Recognition of a hydrogenase maturation protease by a helical minibinder

The target was a hydrogenase maturation protease from an Anaerolineae bacterium, or possibly one domain of it: MLLIIACGNSLRSDDGAGLIFAERLEYACRALDVVVERISVHQLLPELAADIAAEVVQAVVFVDTRLAAPGDLPALQPLSPKAASPSVGHHLTPAVLLLYAQALYHHCPPAWQITIPGVNFDHGESLSETAQNALAHVSVLARQITARLDDPRRNAKEL

The starting design was a minibinder of 85 residues: MEELRRRKDELYDEYDEVMEEILRDPALVDPLSPRLDEINEEMFQVKLEILADALSPEKIENKREEHREFNKMQREDLRRLKAAQ

The predicted pose of the binder on its target:
Amino acid sequence: MLLIIACGNSLRSDDGAGLIFAERLEYACRALDVVVERISVHQLLPELAADIAAEVVQAVVFVDTRLAAPGDLPALQPLSPKAASPSVGHHLTPAVLLLYAQALYHHCPPAWQITIPGVNFDHGESLSETAQNALAHVSVLARQITARLDDPRRNAKEL
Amino acid sequence: MEELRRRKDELYDEYDEVMEEILRDPALVDPLSPRLDEINEEMFQVKLEILADALSPEKIENKREEHREFNKMQREDLRRLKAAQ
Repeated sequence: MLLIIACGNSLRSDDGAGLIFAERLEYACRALDVVVERISVHQLLPELAADIAAEVVQAVVFVDTRLAAPGDLPALQPLSPKAASPSVGHHLTPAVLLLYAQALYHHCPPAWQITIPGVNFDHGESLSETAQNALAHVSVLARQITARLDDPRRNAKEL
Repeated sequence: MEELRRRKDELYDEYDEVMEEILRDPALVDPLSPRLDEINEEMFQVKLEILADALSPEKIENKREEHREFNKMQREDLRRLKAAQ
């Protein structure tokens, strides 16, 4: 099973783009014959480590929105619990949550992050043109995820 | 079986190459979309050959419907990429 964890706020304009992307990604991956579950949250929470560490989870993909740099496109970026640095008083990062899954449940599946470029994070429900254009990348990222699920060695070739 | 897995890997590589060209230059959506359709169709046929002995006709039709749904989503994405240039 593929687990998609989306983080964002639909009332903060482009901060909701990751939630929409993840919903469409779930549908596209199912159309490619992948068993998928999606969890959507406003912020990452420690209890998600149990969901990540479940034996049924083959891989986890995190989706969020971040402030865009010029030319930014959505891309599938590998994650490792080794890159985690615990922070007191800060929001959990995906890498820290993977570290919790490994430390508490002794299981951390292959993990990736997709970052959606955004430019407007003010109160509102409308997506900027930048965020809307990023939504056109769902099908190509769904195909890339399916390829990694079919052959883990393919991830090494891409790096 | 080894031949089918090798062919699947080649198809994934070719798909990535064609999509990289389109993402670099969205004007290539129209000339390259037929090649993506061919790759997607061949990937689907390879999947059916790998699974053939395990599937009922009903399950095969369900997978064909999913294949059509993915193709619709990809065509919509390609249209939006072209329009955004």

The site was mostly helical and comprised two stretches of the target, Arg24 to Asp33 and Asn133 to Arg154. Binder helix 1 lay along the later part of the second stretch, helix 2 approached target Arg143, and helix 3 spanned the first stretch and the region around target Ser139.

All structures and binding effects described here were computed, and none was measured. Each mutant was compared with its parent, the best design up to that point, which changed only where stated.

1. The Y15R/L81A double replacement was predicted to reduce affinity sharply. In the parent, binder Tyr15 in helix 1 lay against target Arg143, and Leu81 in helix 3 rested on target Ala136 and His137. The mutant could not be placed reliably on the target. Arginine would bring a positive charge up to Arg143, and alanine would give up most of the leucine's nonpolar surface. Either could have been responsible.

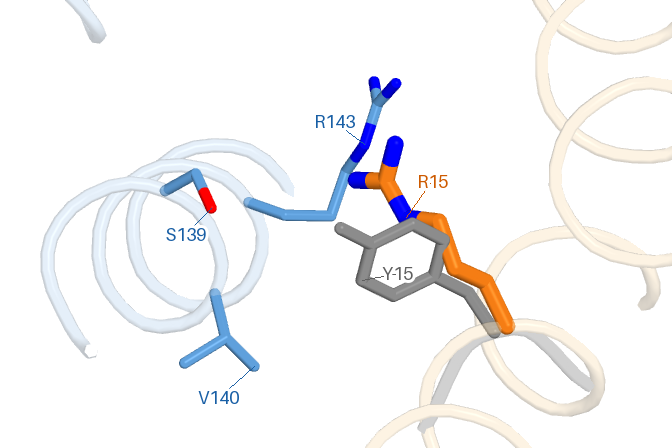
Y15R near target Val140 and Arg143, with the mutant overlaid on the parent's pose; in the close-ups the old side chain is gray, the new one orange and the target's residues blue. Only one of the repeated predictions is pictured each time, with dashes for its possible hydrogen bonds; the text follows the consensus of the predictions, so the two can differ.

2. With K47R and F70A, modelled engagement with the target faded greatly. Binder Lys47 in helix 2 had only grazed target Leu32 and Asp33, whereas Phe70 in helix 3 had packed against target Leu32 and Ser139. No dependable complex emerged. Removing a ring that bridged both stretches of the site seemed the likelier cause, although this mutant did not separate the two replacements.

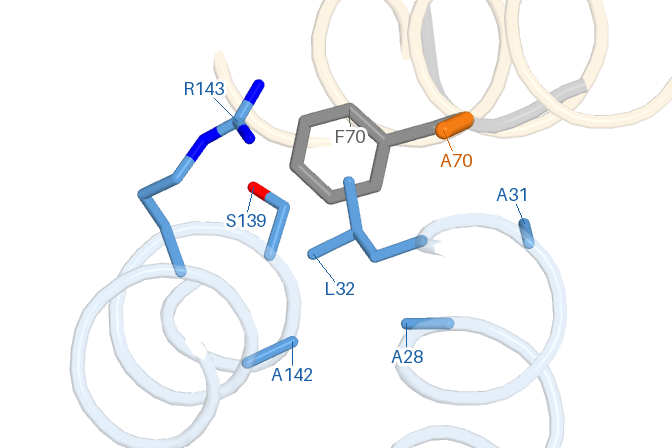
F70A among target Leu32, Ser139 and Arg143, overlaid on the parent's pose.

3. The D77T/L81A mutant was expected to bind far less avidly than the parent. Binder Asp77 in helix 3 had lain against target Ala136 and hydrogen-bonded to both the backbone and the side chain of Ser139. Threonine is uncharged and branches close to the main chain, so it may have been unable to reproduce those bonds. The mutant's position was uncertain, however, and the simultaneous trimming of Leu81 left the blame unassigned.

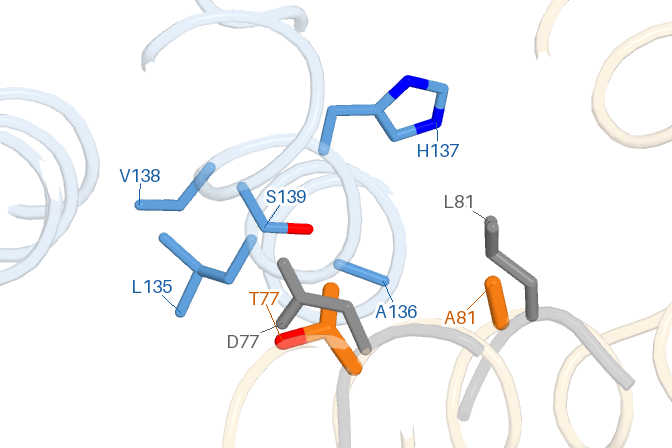
D77T and L81A beside target Ala136, His137 and Ser139, overlaid on the parent's pose.

4. In the modelled complex, D16Y was an affinity-reducing replacement. Binder Asp16 in helix 1 had formed a salt bridge with target Arg154, while the tyrosine settled against target Gln144. Binder Asp9 gained a salt bridge and a backbone hydrogen bond to Arg154. The new packing and the rearranged ion pairing apparently did not make up for the change.

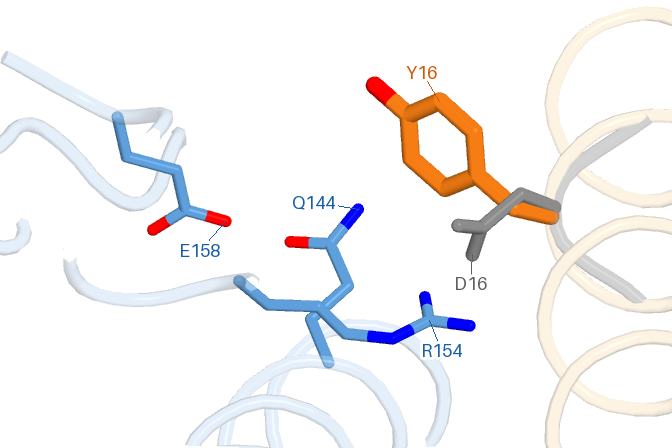
D16Y with target Gln144, Arg154 and Glu158.

5. Predicted engagement fell steeply with E66R. Binder Glu66 in helix 3 had packed against target Ala31, close to the like charge of target Asp33. Reversing the charge might have been expected to help, yet the mutant had no well-defined binding mode. The contacts did not explain this result.

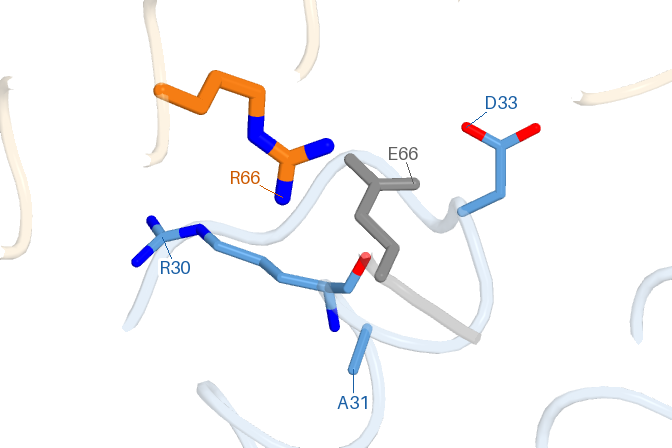
E66R near target Arg30, Ala31 and Asp33, overlaid on the parent's pose.

6. The M43E mutant was computed to bind much less avidly than the parent. Binder Met43 in helix 2 had rested against target Arg143. Glutamate could in principle pair with that arginine, but no credible complex was obtained. Binder Tyr12 and Tyr15 also packed around Arg143, so this position may have needed a nonpolar side chain more than an opposite charge.

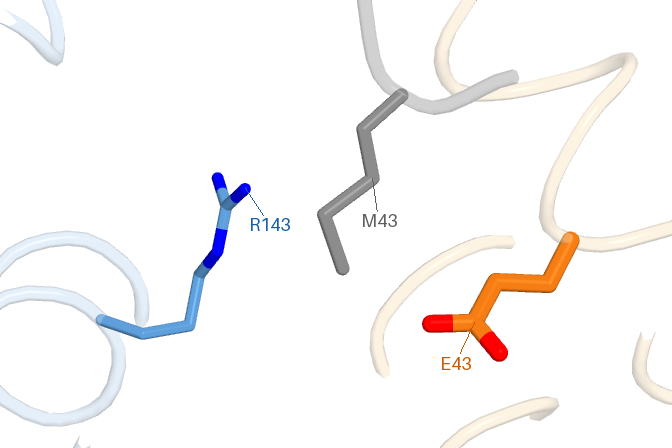
M43E beside target Arg143, overlaid on the parent's pose.

7. Together, Q74V and A84V brought a large predicted loss of affinity. Both positions lay in binder helix 3, where Gln74 had brushed target Ser139 and Ala84 had brushed target Asn133. The mutant's placement was unreliable, and such marginal contacts accounted poorly for the loss. Valine is less suited to a helix than either original residue, which may have contributed.

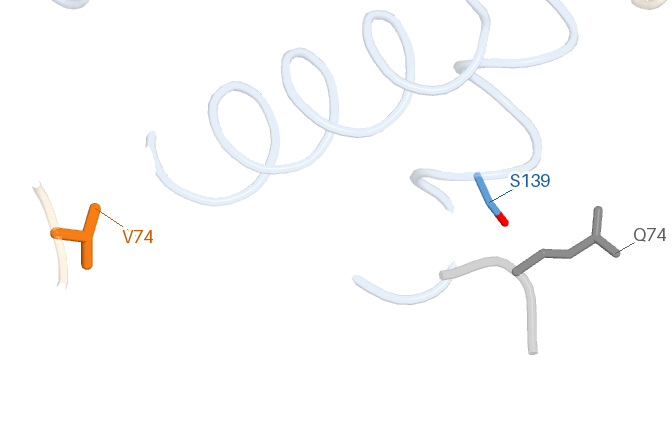
Q74V near target Ser139, overlaid on the parent's pose.

8. The K8F/D77E mutant's engagement was predicted to weaken greatly. Binder Lys8 in helix 1 had packed and formed a salt bridge with target Asp150, whereas phenylalanine found no lasting partner. Binder Tyr12 also lost its hydrogen bond and packing with Asp150. Glu77 kept the bonds to target Ser139 and added one to the backbone of Val138. Binder Lys47 reached the backbone of target Leu32, but Leu81 left target His137. The losses around Asp150 offered a plausible explanation, though the longer acid at position 77 could not be cleared.

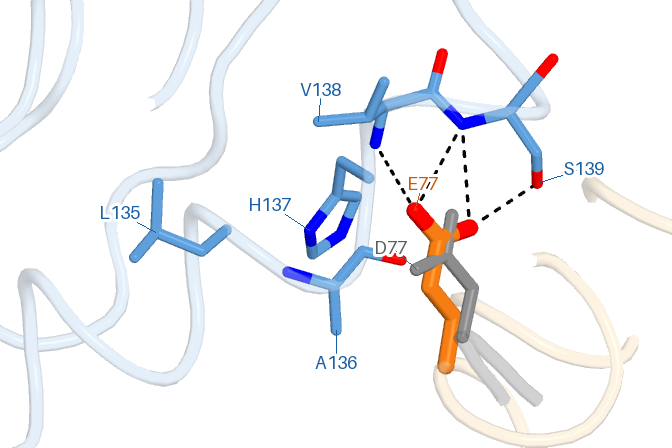
D77E with target Ala136, Val138 and Ser139.

9. The F70L mutant was expected to hold the target far less tightly than the parent. Although leucine preserved the hydrophobic character of binder position 70, the mutant did not settle into a trustworthy complex. The broad phenylalanine ring probably filled the space between target Leu32 and Ser139 better than a smaller, branched side chain could.

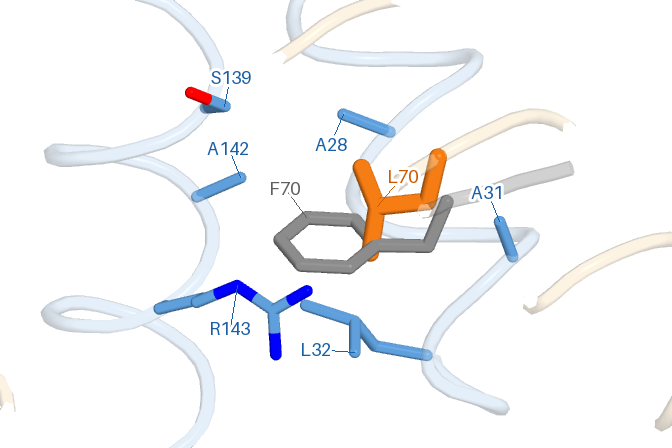
F70L among target Ala28, Leu32, Ser139 and Arg143.

10. D9N was an affinity-enhancing replacement in the computed complex. Binder Asp9 in helix 1 had sat close to target Asp151, acid against acid. Asparagine packed against Asp151 and hydrogen-bonded to it, and also made a backbone hydrogen bond with target Arg154. An amide of nearly the same size presumably helped by exchanging a repulsive charge for a hydrogen-bond donor. This mutant became the parent.

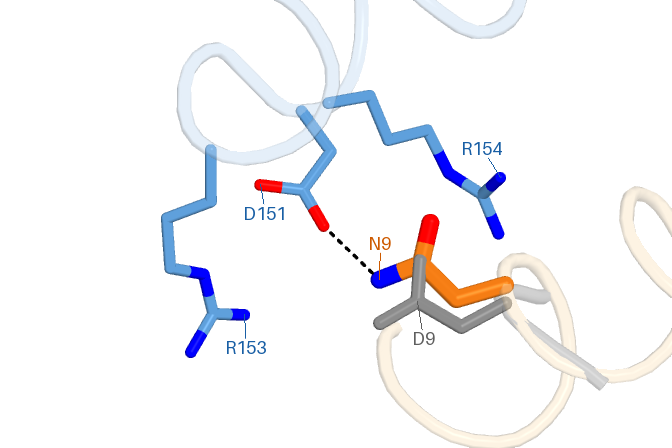
D9N with target Asp151, Arg153 and Arg154.

11. With R6A and K8R, both in helix 1, predicted engagement intensified. Binder position 6 had no persistent contact with the target before or after. At position 8, arginine still packed against target Asp150, but a hydrogen bond to that residue's backbone took the place of the lysine's salt bridge. The guanidinium group may have suited this geometry, although neither replacement was tested alone. Both were carried forward with D9N as the new parent.

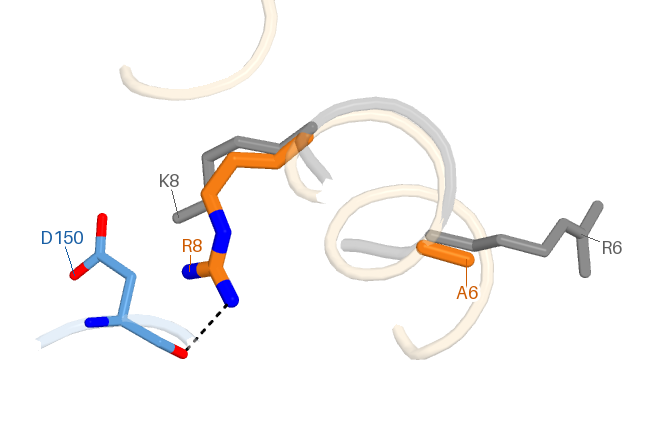
K8R and R6A, with target Asp150.

12. The M19L mutant was predicted to bind less avidly than the parent. At this position in binder helix 1, methionine and leucine both packed against target Val140, so the contacts gave no clear reason for the decline. The longer, more flexible methionine may simply have fitted the valine better.

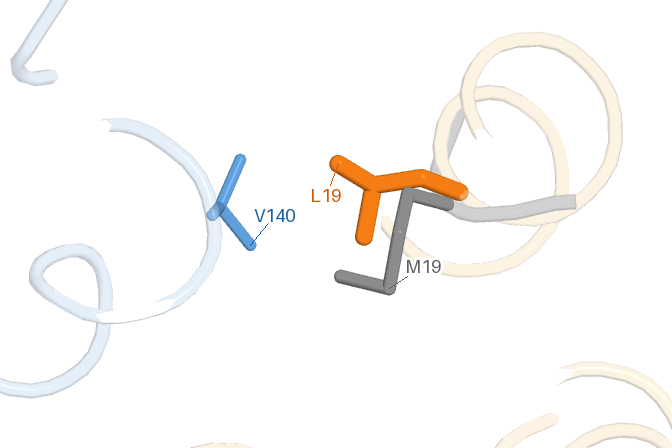
M19L beside target Val140.

13. Combining E66R and F70L lowered the modelled affinity. Binder Arg66 stayed against target Ala31 without the like-charge approach to Asp33, and Leu70 touched target Ala28 and Leu32 but no longer Ser139. Binder Tyr12 and Met43 lost their packing on target Arg143. New contacts did not appear to compensate: binder Asn40 packed against Arg143, Glu69 against target Tyr27, and Lys47 formed a salt bridge with target Asp150. The decline was milder than either replacement had caused in the starting design, perhaps because the revised helix 1 steadied the complex or because the two partly offset each other.

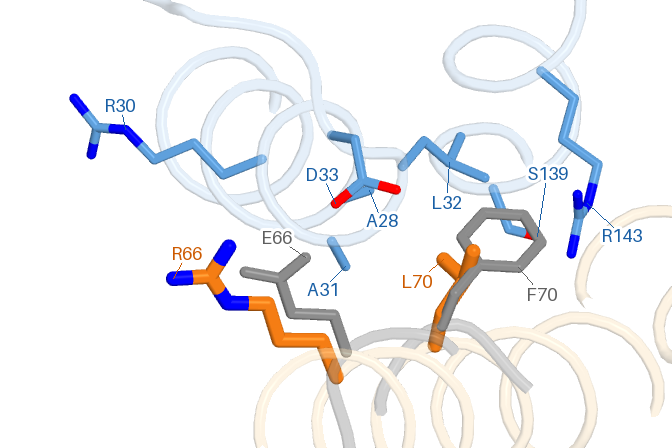
F70L and E66R with target Ala28, Ala31, Leu32, Asp33 and Ser139.

14. With D16E, computed engagement remained about steady. In this parent, binder Asp16 no longer paired with target Arg154 and only skimmed Gln144, and glutamate made no lasting contact. Packing on target Arg143 was gained by binder Phe70 and lost by Tyr12. Position 16 seemed peripheral enough by now to accept either acid, and the parent was retained.

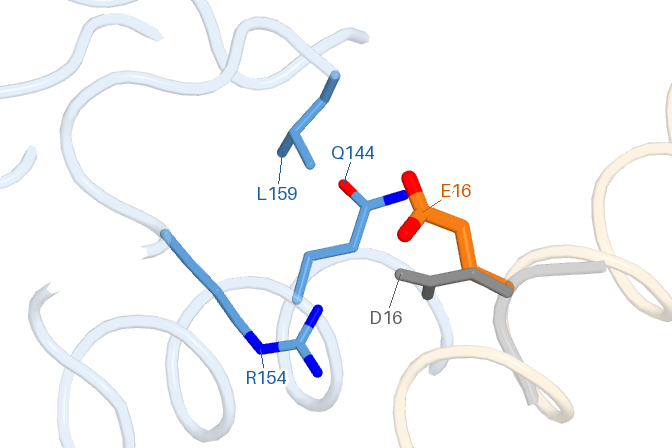
D16E near target Gln144, Arg154 and Leu159.

15. The D77H mutant was expected to bind far less avidly than the parent. It yielded no reliable arrangement with the target. The compact carboxylate of binder Asp77 could accept hydrogen bonds from both the backbone and the hydroxyl of target Ser139, and a bulkier, largely neutral imidazole was probably a poor substitute.

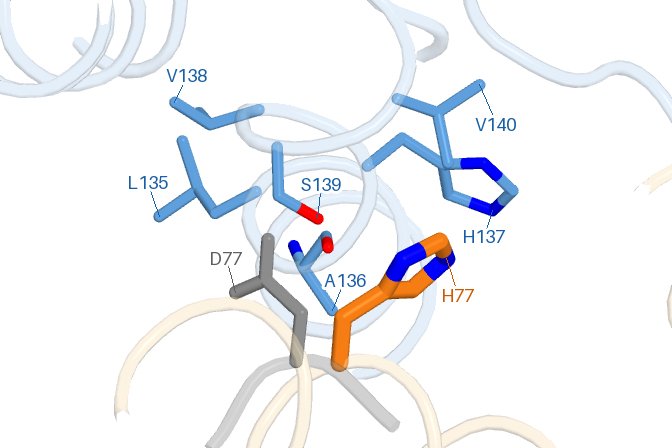
D77H with target Ala136, Val138 and Ser139.

16. The M19L/E66N pair was strongly affinity-reducing in the prediction. The parent's contacts, binder Met19 with target Val140 and Glu66 with target Ala31, could not be followed into the poorly defined mutant complex. M19L alone had cost less in the same parent, which implicated E66N, by itself or in combination. As with arginine, removing the acid near target Asp33 brought no evident benefit.

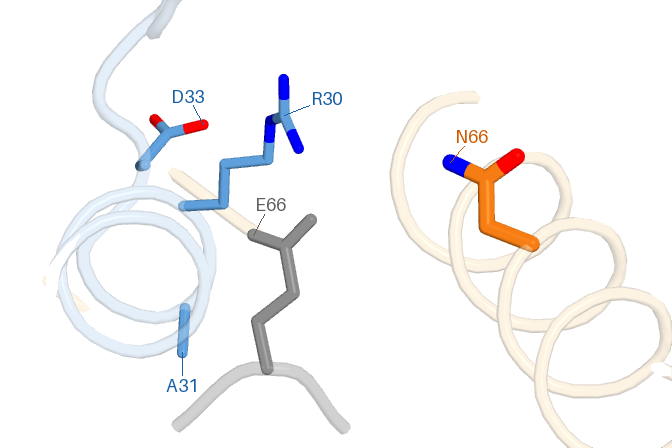
E66N near target Arg30, Ala31 and Asp33, overlaid on the parent's pose.

17. Modelled engagement faded severely with D77V, and the binder's position on the target was again uncertain. Valine might have packed against target Ala136, but its side chain could not hydrogen-bond to Ser139. The result supported the inference that binder position 77 depended on a precisely placed polar group.

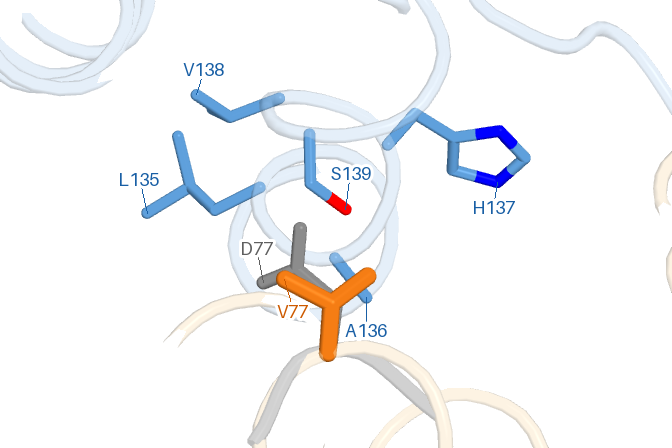
D77V with target Ala136, Val138 and Ser139.

The best design overall carried R6A, K8R and D9N, and was predicted to bind better than the starting design, with a confidently modelled interface: MEELRARRNELYDEYDEVMEEILRDPALVDPLSPRLDEINEEMFQVKLEILADALSPEKIENKREEHREFNKMQREDLRRLKAAQ

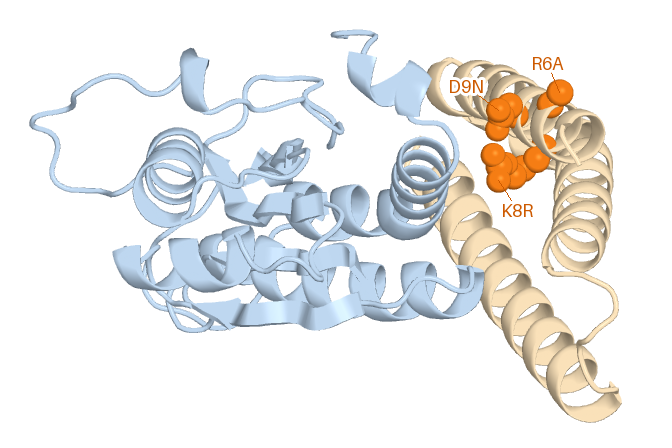
The whole final complex, with the target pale blue, the binder pale orange and the side chains that differ from the start shown as orange spheres.

For this target, the predictions favored a binder whose helix 1 offered hydrogen-bond donors to the acidic pair Asp150 and Asp151. A neutral amide at binder position 9 was the clearest gain. Arginine at position 8 was favored in company with alanine at position 6, and Tyr12 and Asp13 supplied further contacts to target Asp150 and Arg154, respectively. Position 16 accepted either acid, while tyrosine there was disfavored in the starting design.

Elsewhere the predictions favored keeping the original chemistry: methionine at binder position 19 against target Val140, methionine at 43 beside Tyr12 and Tyr15 around target Arg143, an aromatic ring at 70 between target Leu32 and Ser139, and aspartate at 77 bonded to Ser139. Glu66 was best retained despite its acidic neighbor on the target. Tyr15 and Leu81 also appeared worth keeping, though they were changed only in double mutants. The changes to avoid were a smaller side chain at 70, a bulky or nonpolar one at 77, paired valines at 74 and 84, and new charges at 43 or 66 whose only recommendation was an opposite charge nearby.